Mutating a minibinder against a Methylomonas FMN-binding protein

The starting design is a 64-residue minibinder that lays its second and third helices, and the loop between them, against a pyridoxamine 5'-phosphate oxidase-related FMN-binding protein from Methylomonas. Structures and outcomes here are all computed, so any change in binding is a prediction and not a measurement.

Target sequence: MDDSELHNLQNACDELIRRQNSLLIASRSVDGAVAISYAPYFRDETGFYIFISELARHTQNLLAQPQASILFIEPEATASNPFARQRLTFDCVVREISKSHEDYAQKLDAMALKFGEIVDVLRTLPDFHLLVLQPQTGQFVAGFGKAFSVDSLGRLQ

Starting design: EPLTKEQKARLKELMKNPIFRKFLKAMRPVKSSMPGVNTSLEDPRFGKTMLKNFDAYMEWKNSQ

This is the structural model for those sequences.
Amino acid sequence: MDDSELHNLQNACDELIRRQNSLLIASRSVDGAVAISYAPYFRDETGFYIFISELARHTQNLLAQPQASILFIEPEATASNPFARQRLTFDCVVREISKSHEDYAQKLDAMALKFGEIVDVLRTLPDFHLLVLQPQTGQFVAGFGKAFSVDSLGRLQ
Amino acid sequence: EPLTKEQKARLKELMKNPIFRKFLKAMRPVKSSMPGVNTSLEDPRFGKTMLKNFDAYMEWKNSQ
Repeated sequence: MDDSELHNLQNACDELIRRQNSLLIASRSVDGAVAISYAPYFRDETGFYIFISELARHTQNLLAQPQASILFIEPEATASNPFARQRLTFDCVVREISKSHEDYAQKLDAMALKFGEIVDVLRTLPDFHLLVLQPQTGQFVAGFGKAFSVDSLGRLQ
Repeated sequence: EPLTKEQKARLKELMKNPIFRKFLKAMRPVKSSMPGVNTSLEDPRFGKTMLKNFDAYMEWKNSQ
């Protein structure tokens, strides 16, 4: 693969993340039950930040079992071939950012810039937890026969 | 862990409060986007959470 092809593939991978304001989450309860969900996110070099309520099963799962798989996938509406949708997965470890941590306010400020005033309301509520999903390994699939490993920063390997 | 008579009565009174209705209107879409969340005020988990959420929201709003 030449540098031009790699550049184009890296751009496609980056664009798949950038175009989506939410991510899909696979989580697991302490008794092994699986759950699928989604959340709006903010991203930086550390990972993907989500701000989710204790009411939700995925919050209970991720606090007790801090592993997740996340998915970004090409929308069906724009996919030319449903068997070959562009997609990106990461296997993540999960960490809660406590309200006392200096990053808490900083990351929620960034989320509020992205999503607006709703974040300012949600951050007043006692049932919300700020979690960071820290990628360990990932895979980008560009189409049939084109699968690439990605590192924790989403760089094609 | 059903809602108590006091909690039900309080929620019924809050539905007459325009500030609470606006708050609830904003919160339902956010909470319903999460898996397994029932957003009926009669649901004990949701009902109890809305009481706590509104108290915290009003405390914050009044401190601004």

The binder's F23, M27, V30, Y57 and W60 cover a largely hydrophobic stretch of the target from I118 to L125. Binder K31 forms a salt bridge with target D127, and N53 hydrogen bonds to the same residue. Binder M34, P35, V37, R45 and T49 gather around the target's I52 to H58. Each variant is compared with the parent sequence, the best design up to that point.

M34Q+P35V+R45Y is predicted to diminish binding sharply. In the parent, M34 nestles against target I52, S53, A56 and F128, P35 meets S37 and H58, and R45 hydrogen bonds to the backbone of E54 and L55. The variant cannot be placed reliably on the target, and no one mutation can be blamed.

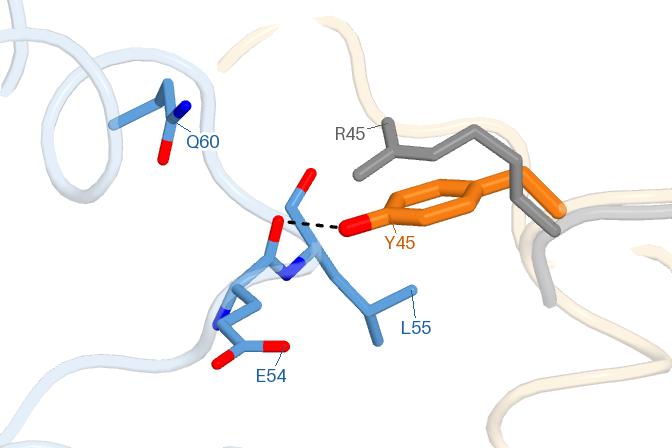
R45Y beside target E54, L55 and Q60, with the old side chain gray, the new one orange and target residues blue, as in all the close-ups. Here and below, any dashes link polar atoms that lie close in one sampled model; the discussion ignores those that don't recur across predictions.

S33I is expected to hurt. The serine, in helix 2, only grazes target Y38, and with isoleucine the binder's position becomes uncertain. A branched side chain may fit poorly here.

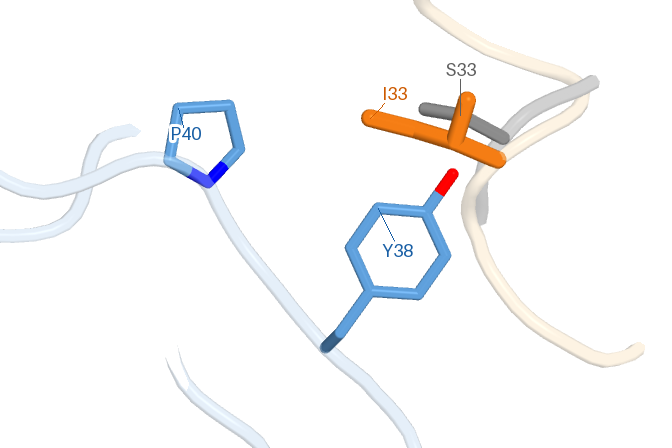
S33I near target Y38 and P40.

P35D is predicted to boost binding. This loop position gives up proline's contacts with target S37 and H58 and instead lies against target R57, forming a salt bridge. Pairing an acid with that arginine plausibly explains the gain, and P35D joins the parent sequence.

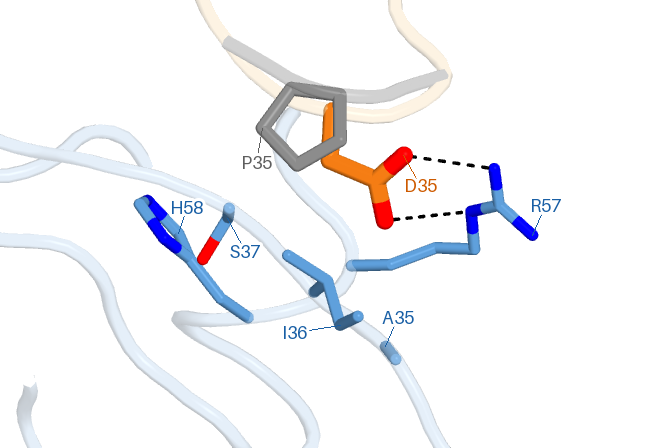
P35D with target S37, R57 and H58.

With T39F, binding is predicted to diminish. Neither side chain at this loop position keeps in touch with the target, but binder K31 loses its contact with target F128. The effect may be indirect, through the shape of the loop.

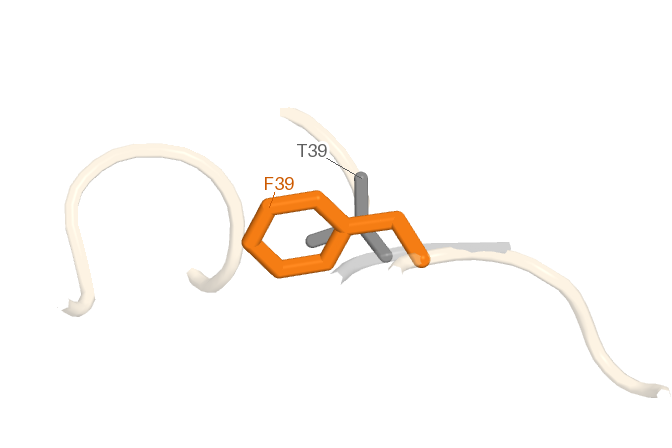
T39F, with no target residue close enough to be drawn.

M27A is expected to hurt. Methionine reaches from helix 2 to target L122, whereas alanine makes no lasting contact, and binder K31 also slips off L55 and F128. The long nonpolar side chain seems to help seat the helix.

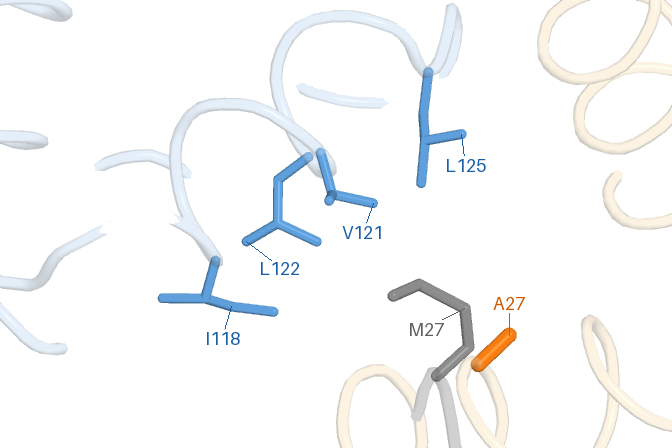
M27A facing target I118, V121, L122 and L125.

The prediction for S33W is diminished binding. Tryptophan spreads over target Y38, A39 and P40, where serine hardly reaches Y38, so the added contacts do not explain the result. Taken with S33I, it suggests that bulk is unwelcome here.

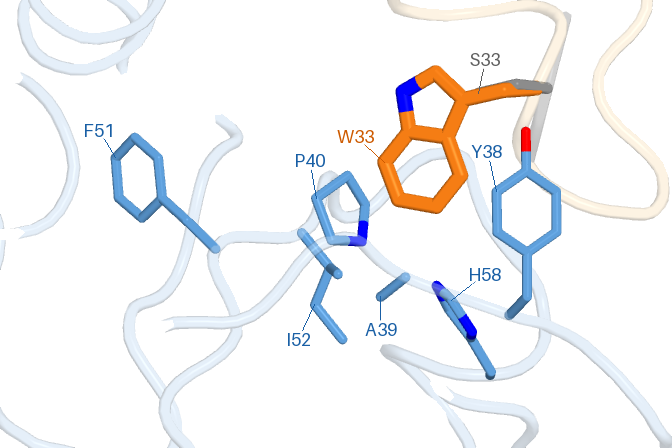
S33W against target Y38, A39 and P40.

S33R+M34K+Y57I is expected to hurt badly. It puts positive charges at the end of helix 2, one replacing the methionine beside target I52 and F128, and removes the tyrosine resting on V121. No dependable bound structure emerges to separate these effects.

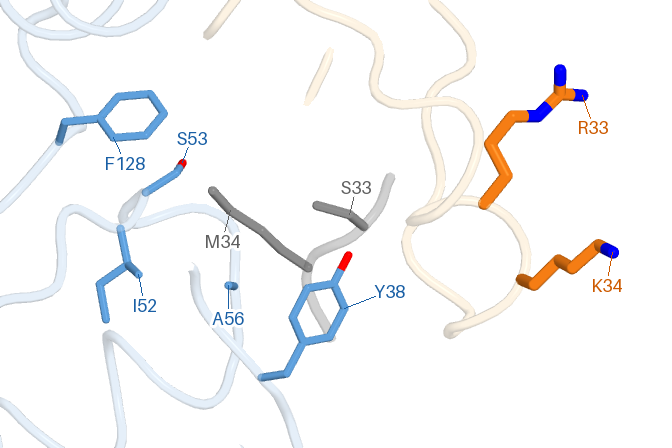
M34K and S33R near target Y38, I52 and F128, with the variant overlaid on the earlier design's pose.

A large drop in binding is predicted for M27L+G36Q+T49Y. The parent's M27 touches target L122, T49 touches L55 and D127, and G36 has no regular partner. Tyrosine might crowd the space that threonine fills, but the variant's placement is too uncertain to tell.

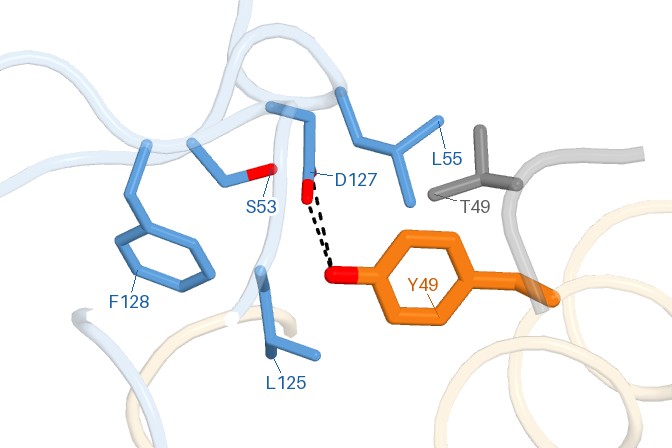
T49Y near target L55, D127 and F128.

A56I is predicted to diminish binding. The binder's alanine, in helix 3, just brushes target T124 and P126. Isoleucine makes firmer contact with P126, but binder F23 loses L125, so the larger group may nudge the helices off the hydrophobic patch.

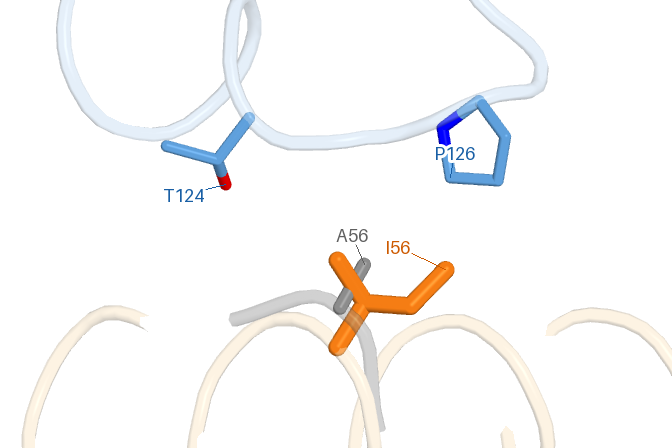
A56I beside target T124 and P126.

V30E+S33I+D35Q is expected to hurt a great deal. It replaces the valine against target I118 and L122 with a charge, repeats the unfavorable S33I and removes the acid paired with R57. Any of these could contribute, and the model finds no convincing way to dock the variant.

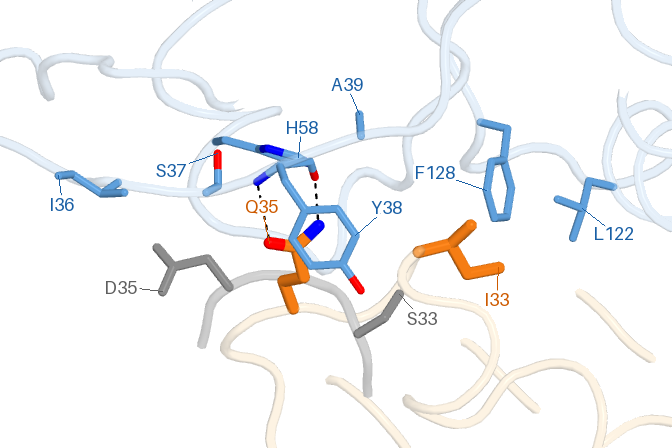
D35Q and S33I with target S37, Y38 and H58.

F23Y+D35H+R45G is predicted to diminish binding greatly. It adds a hydroxyl to the ring on target L125, gives up the salt bridge to R57 and deletes the side chain that grips the E54 and L55 backbone. The resulting complex is too doubtful to read contacts from.

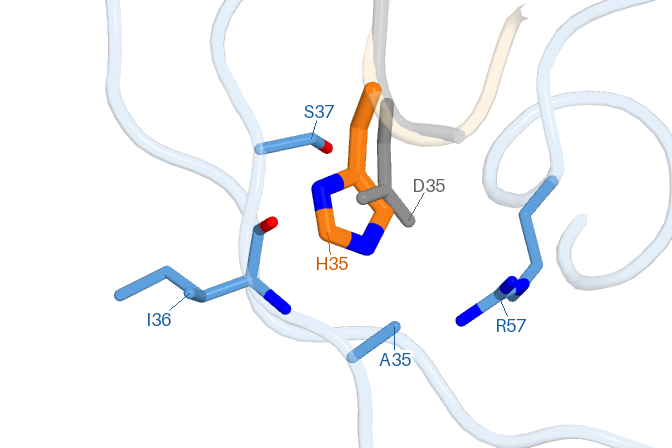
D35H near target I36, S37 and R57.

For Y57M, the model predicts a steep loss of binding. The binder's tyrosine, in helix 3, leans on target V121, while methionine holds no consistent contact. Being hydrophobic is apparently not enough, and the broad, rigid ring may be what this site needs.

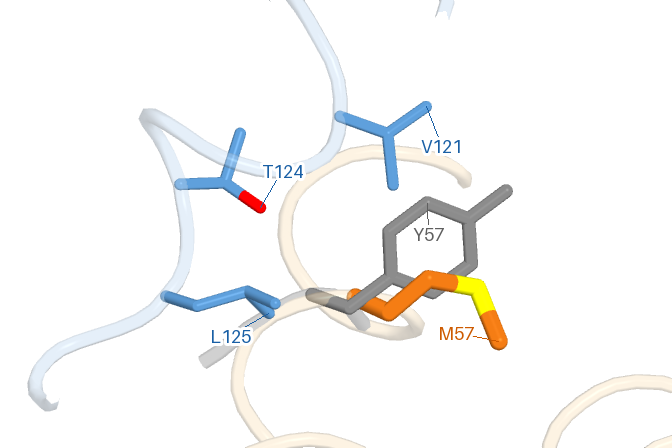
Y57M facing target V121, T124 and L125.

V30I is expected to leave binding about the same. Isoleucine meets target I118 and L122 just as valine does, so the patch seems to accept an extra carbon without rewarding it. The parent keeps valine.

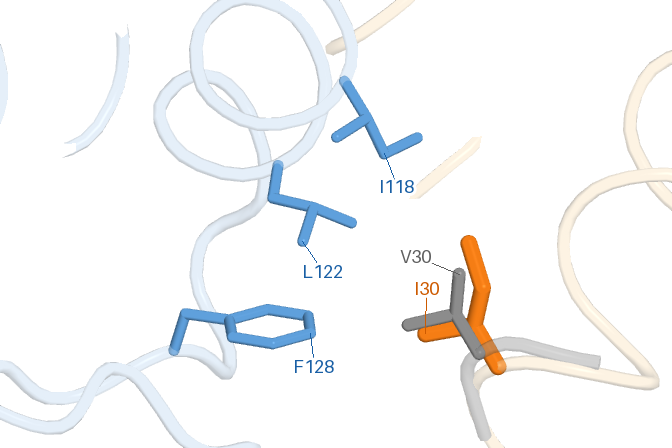
V30I against target I118, L122 and F128.

K31V+R45H+T49I is predicted to diminish binding severely. All three positions still touch target L55, I49 still meets D127, and binder K52 gains a contact with P126. However, V31 loses both F128 and the salt bridge to D127, and H45 lacks arginine's backbone hydrogen bonds. Those polar links probably matter, though their shares cannot be separated.

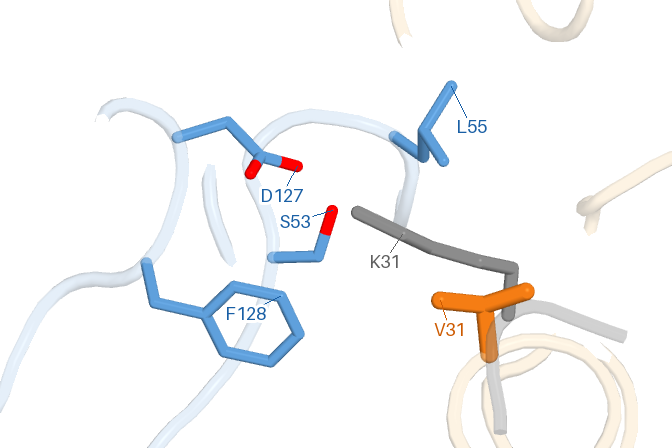
K31V with target S53, L55, D127 and F128.

G36D is expected to hurt. Where glycine has no steady partner, aspartate forms a salt bridge with target R57 and a hydrogen bond to its backbone, but binder K31 loses F128. With D35 already serving that arginine, another acid may add too little to make up for the loop's lost flexibility.

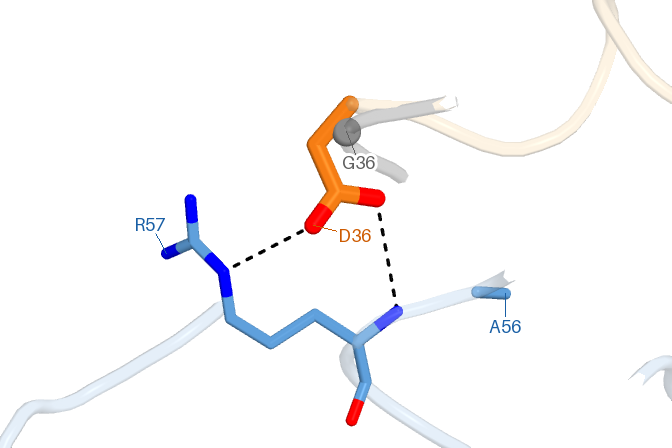
G36D beside target A56 and R57.

Little change in binding is predicted for K31R. Arginine keeps lysine's contacts with target L55 and F128 and its salt bridge to D127, while binder M34 loses I52. The two long, basic side chains appear interchangeable, and lysine stays.

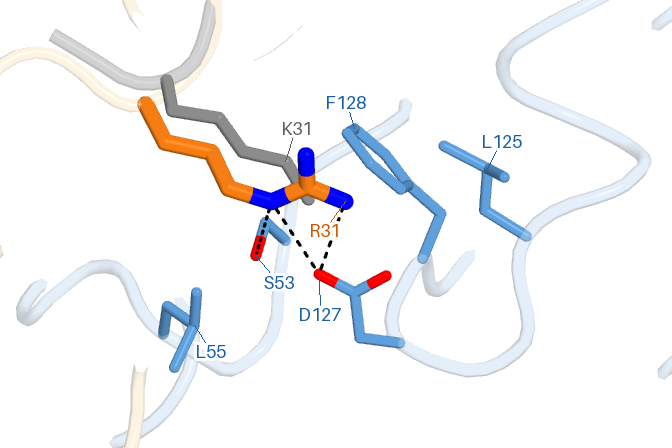
K31R with target L55, D127 and F128.

G36R+F46L+A56V is expected to hurt heavily. In the parent, G36 is clear of the target, F46 skims L55 and A56 skims T124 and P126. Arginine could repel target R57, and valine could act as A56I does, but without a trustworthy complex these remain guesses.

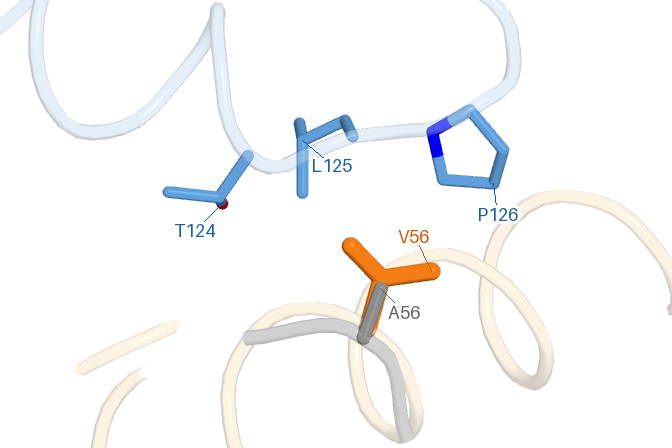
A56V near target T124, L125 and P126, with the variant overlaid on the earlier design's pose.

Binding is predicted to diminish markedly with S33M+M34F+W60N. The variant adds bulk near target Y38, I52 and F128 and removes the tryptophan lying on T124. Its position on the target is unresolved, so crowding and lost contact are both possible causes.

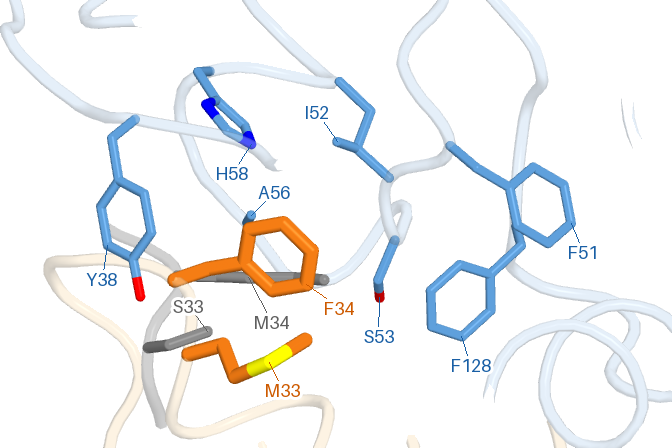
M34F and S33M among target Y38, I52, S53 and F128.

K5E+K31Y+M34G is predicted to boost binding greatly. Position 5, in helix 1, stays off the target. Y31 trades the salt bridge with target D127 for a hydrogen bond, keeps L55 and F128, and adds S53. G34 gives up methionine's contacts and only brushes S37, A56, R57 and H58. Binder V30 gains F128 and K52 gains P126, while R45 loses its hydrogen bond to E54. Removing methionine may make room for the ring, but no variant isolates any of these mutations. All three are carried forward.

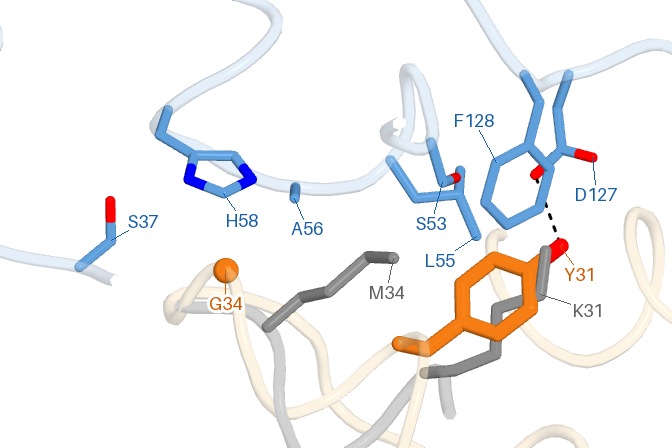
K31Y and M34G with target S53, L55, A56, D127 and F128.

The best design overall is therefore K5E+K31Y+M34G+P35D. Its interface is modelled with confidence, and it is predicted to bind far better than the start.

Final design: EPLTEEQKARLKELMKNPIFRKFLKAMRPVYSSGDGVNTSLEDPRFGKTMLKNFDAYMEWKNSQ

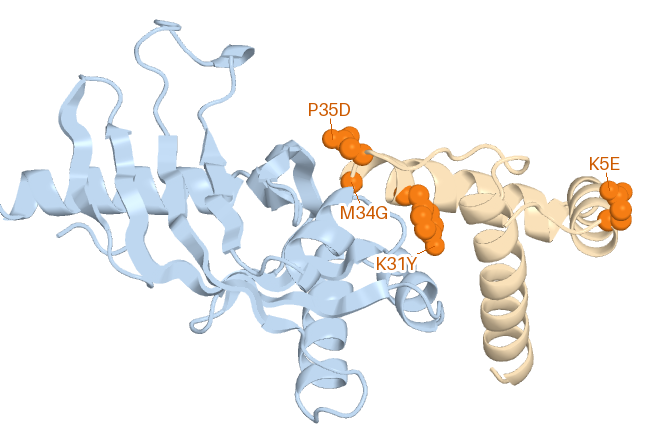
The final complex, with the target pale blue, the binder pale orange and side chains that differ from the start as orange spheres.

The predictions favor a binder that covers the target's V121 to L125 with nonpolar and aromatic side chains: F23 on L125, a long M27 and a valine or isoleucine at 30 on L122, Y57 on V121 and W60 on T124. Around target L55, D127 and F128, they favor a residue at 31 that combines nonpolar contact with a polar bond to D127, best of all tyrosine in the design that also has glycine at 34. Binder N53 also bonds to D127, R45 holds the L55 backbone, and V37 and T49 flank its side chain. Aspartate is preferred to proline at 35, although in the final model it meets target R57 through a backbone hydrogen bond instead of the earlier salt bridge.

The changes to avoid, by these predictions, are shortening M27, replacing the Y57 ring with methionine, adding bulk at binder positions 33, 39 or 56, and placing another acid at 36. A new contact alone is a poor guide, since S33W, A56I and G36D each add contact and each is expected to hurt.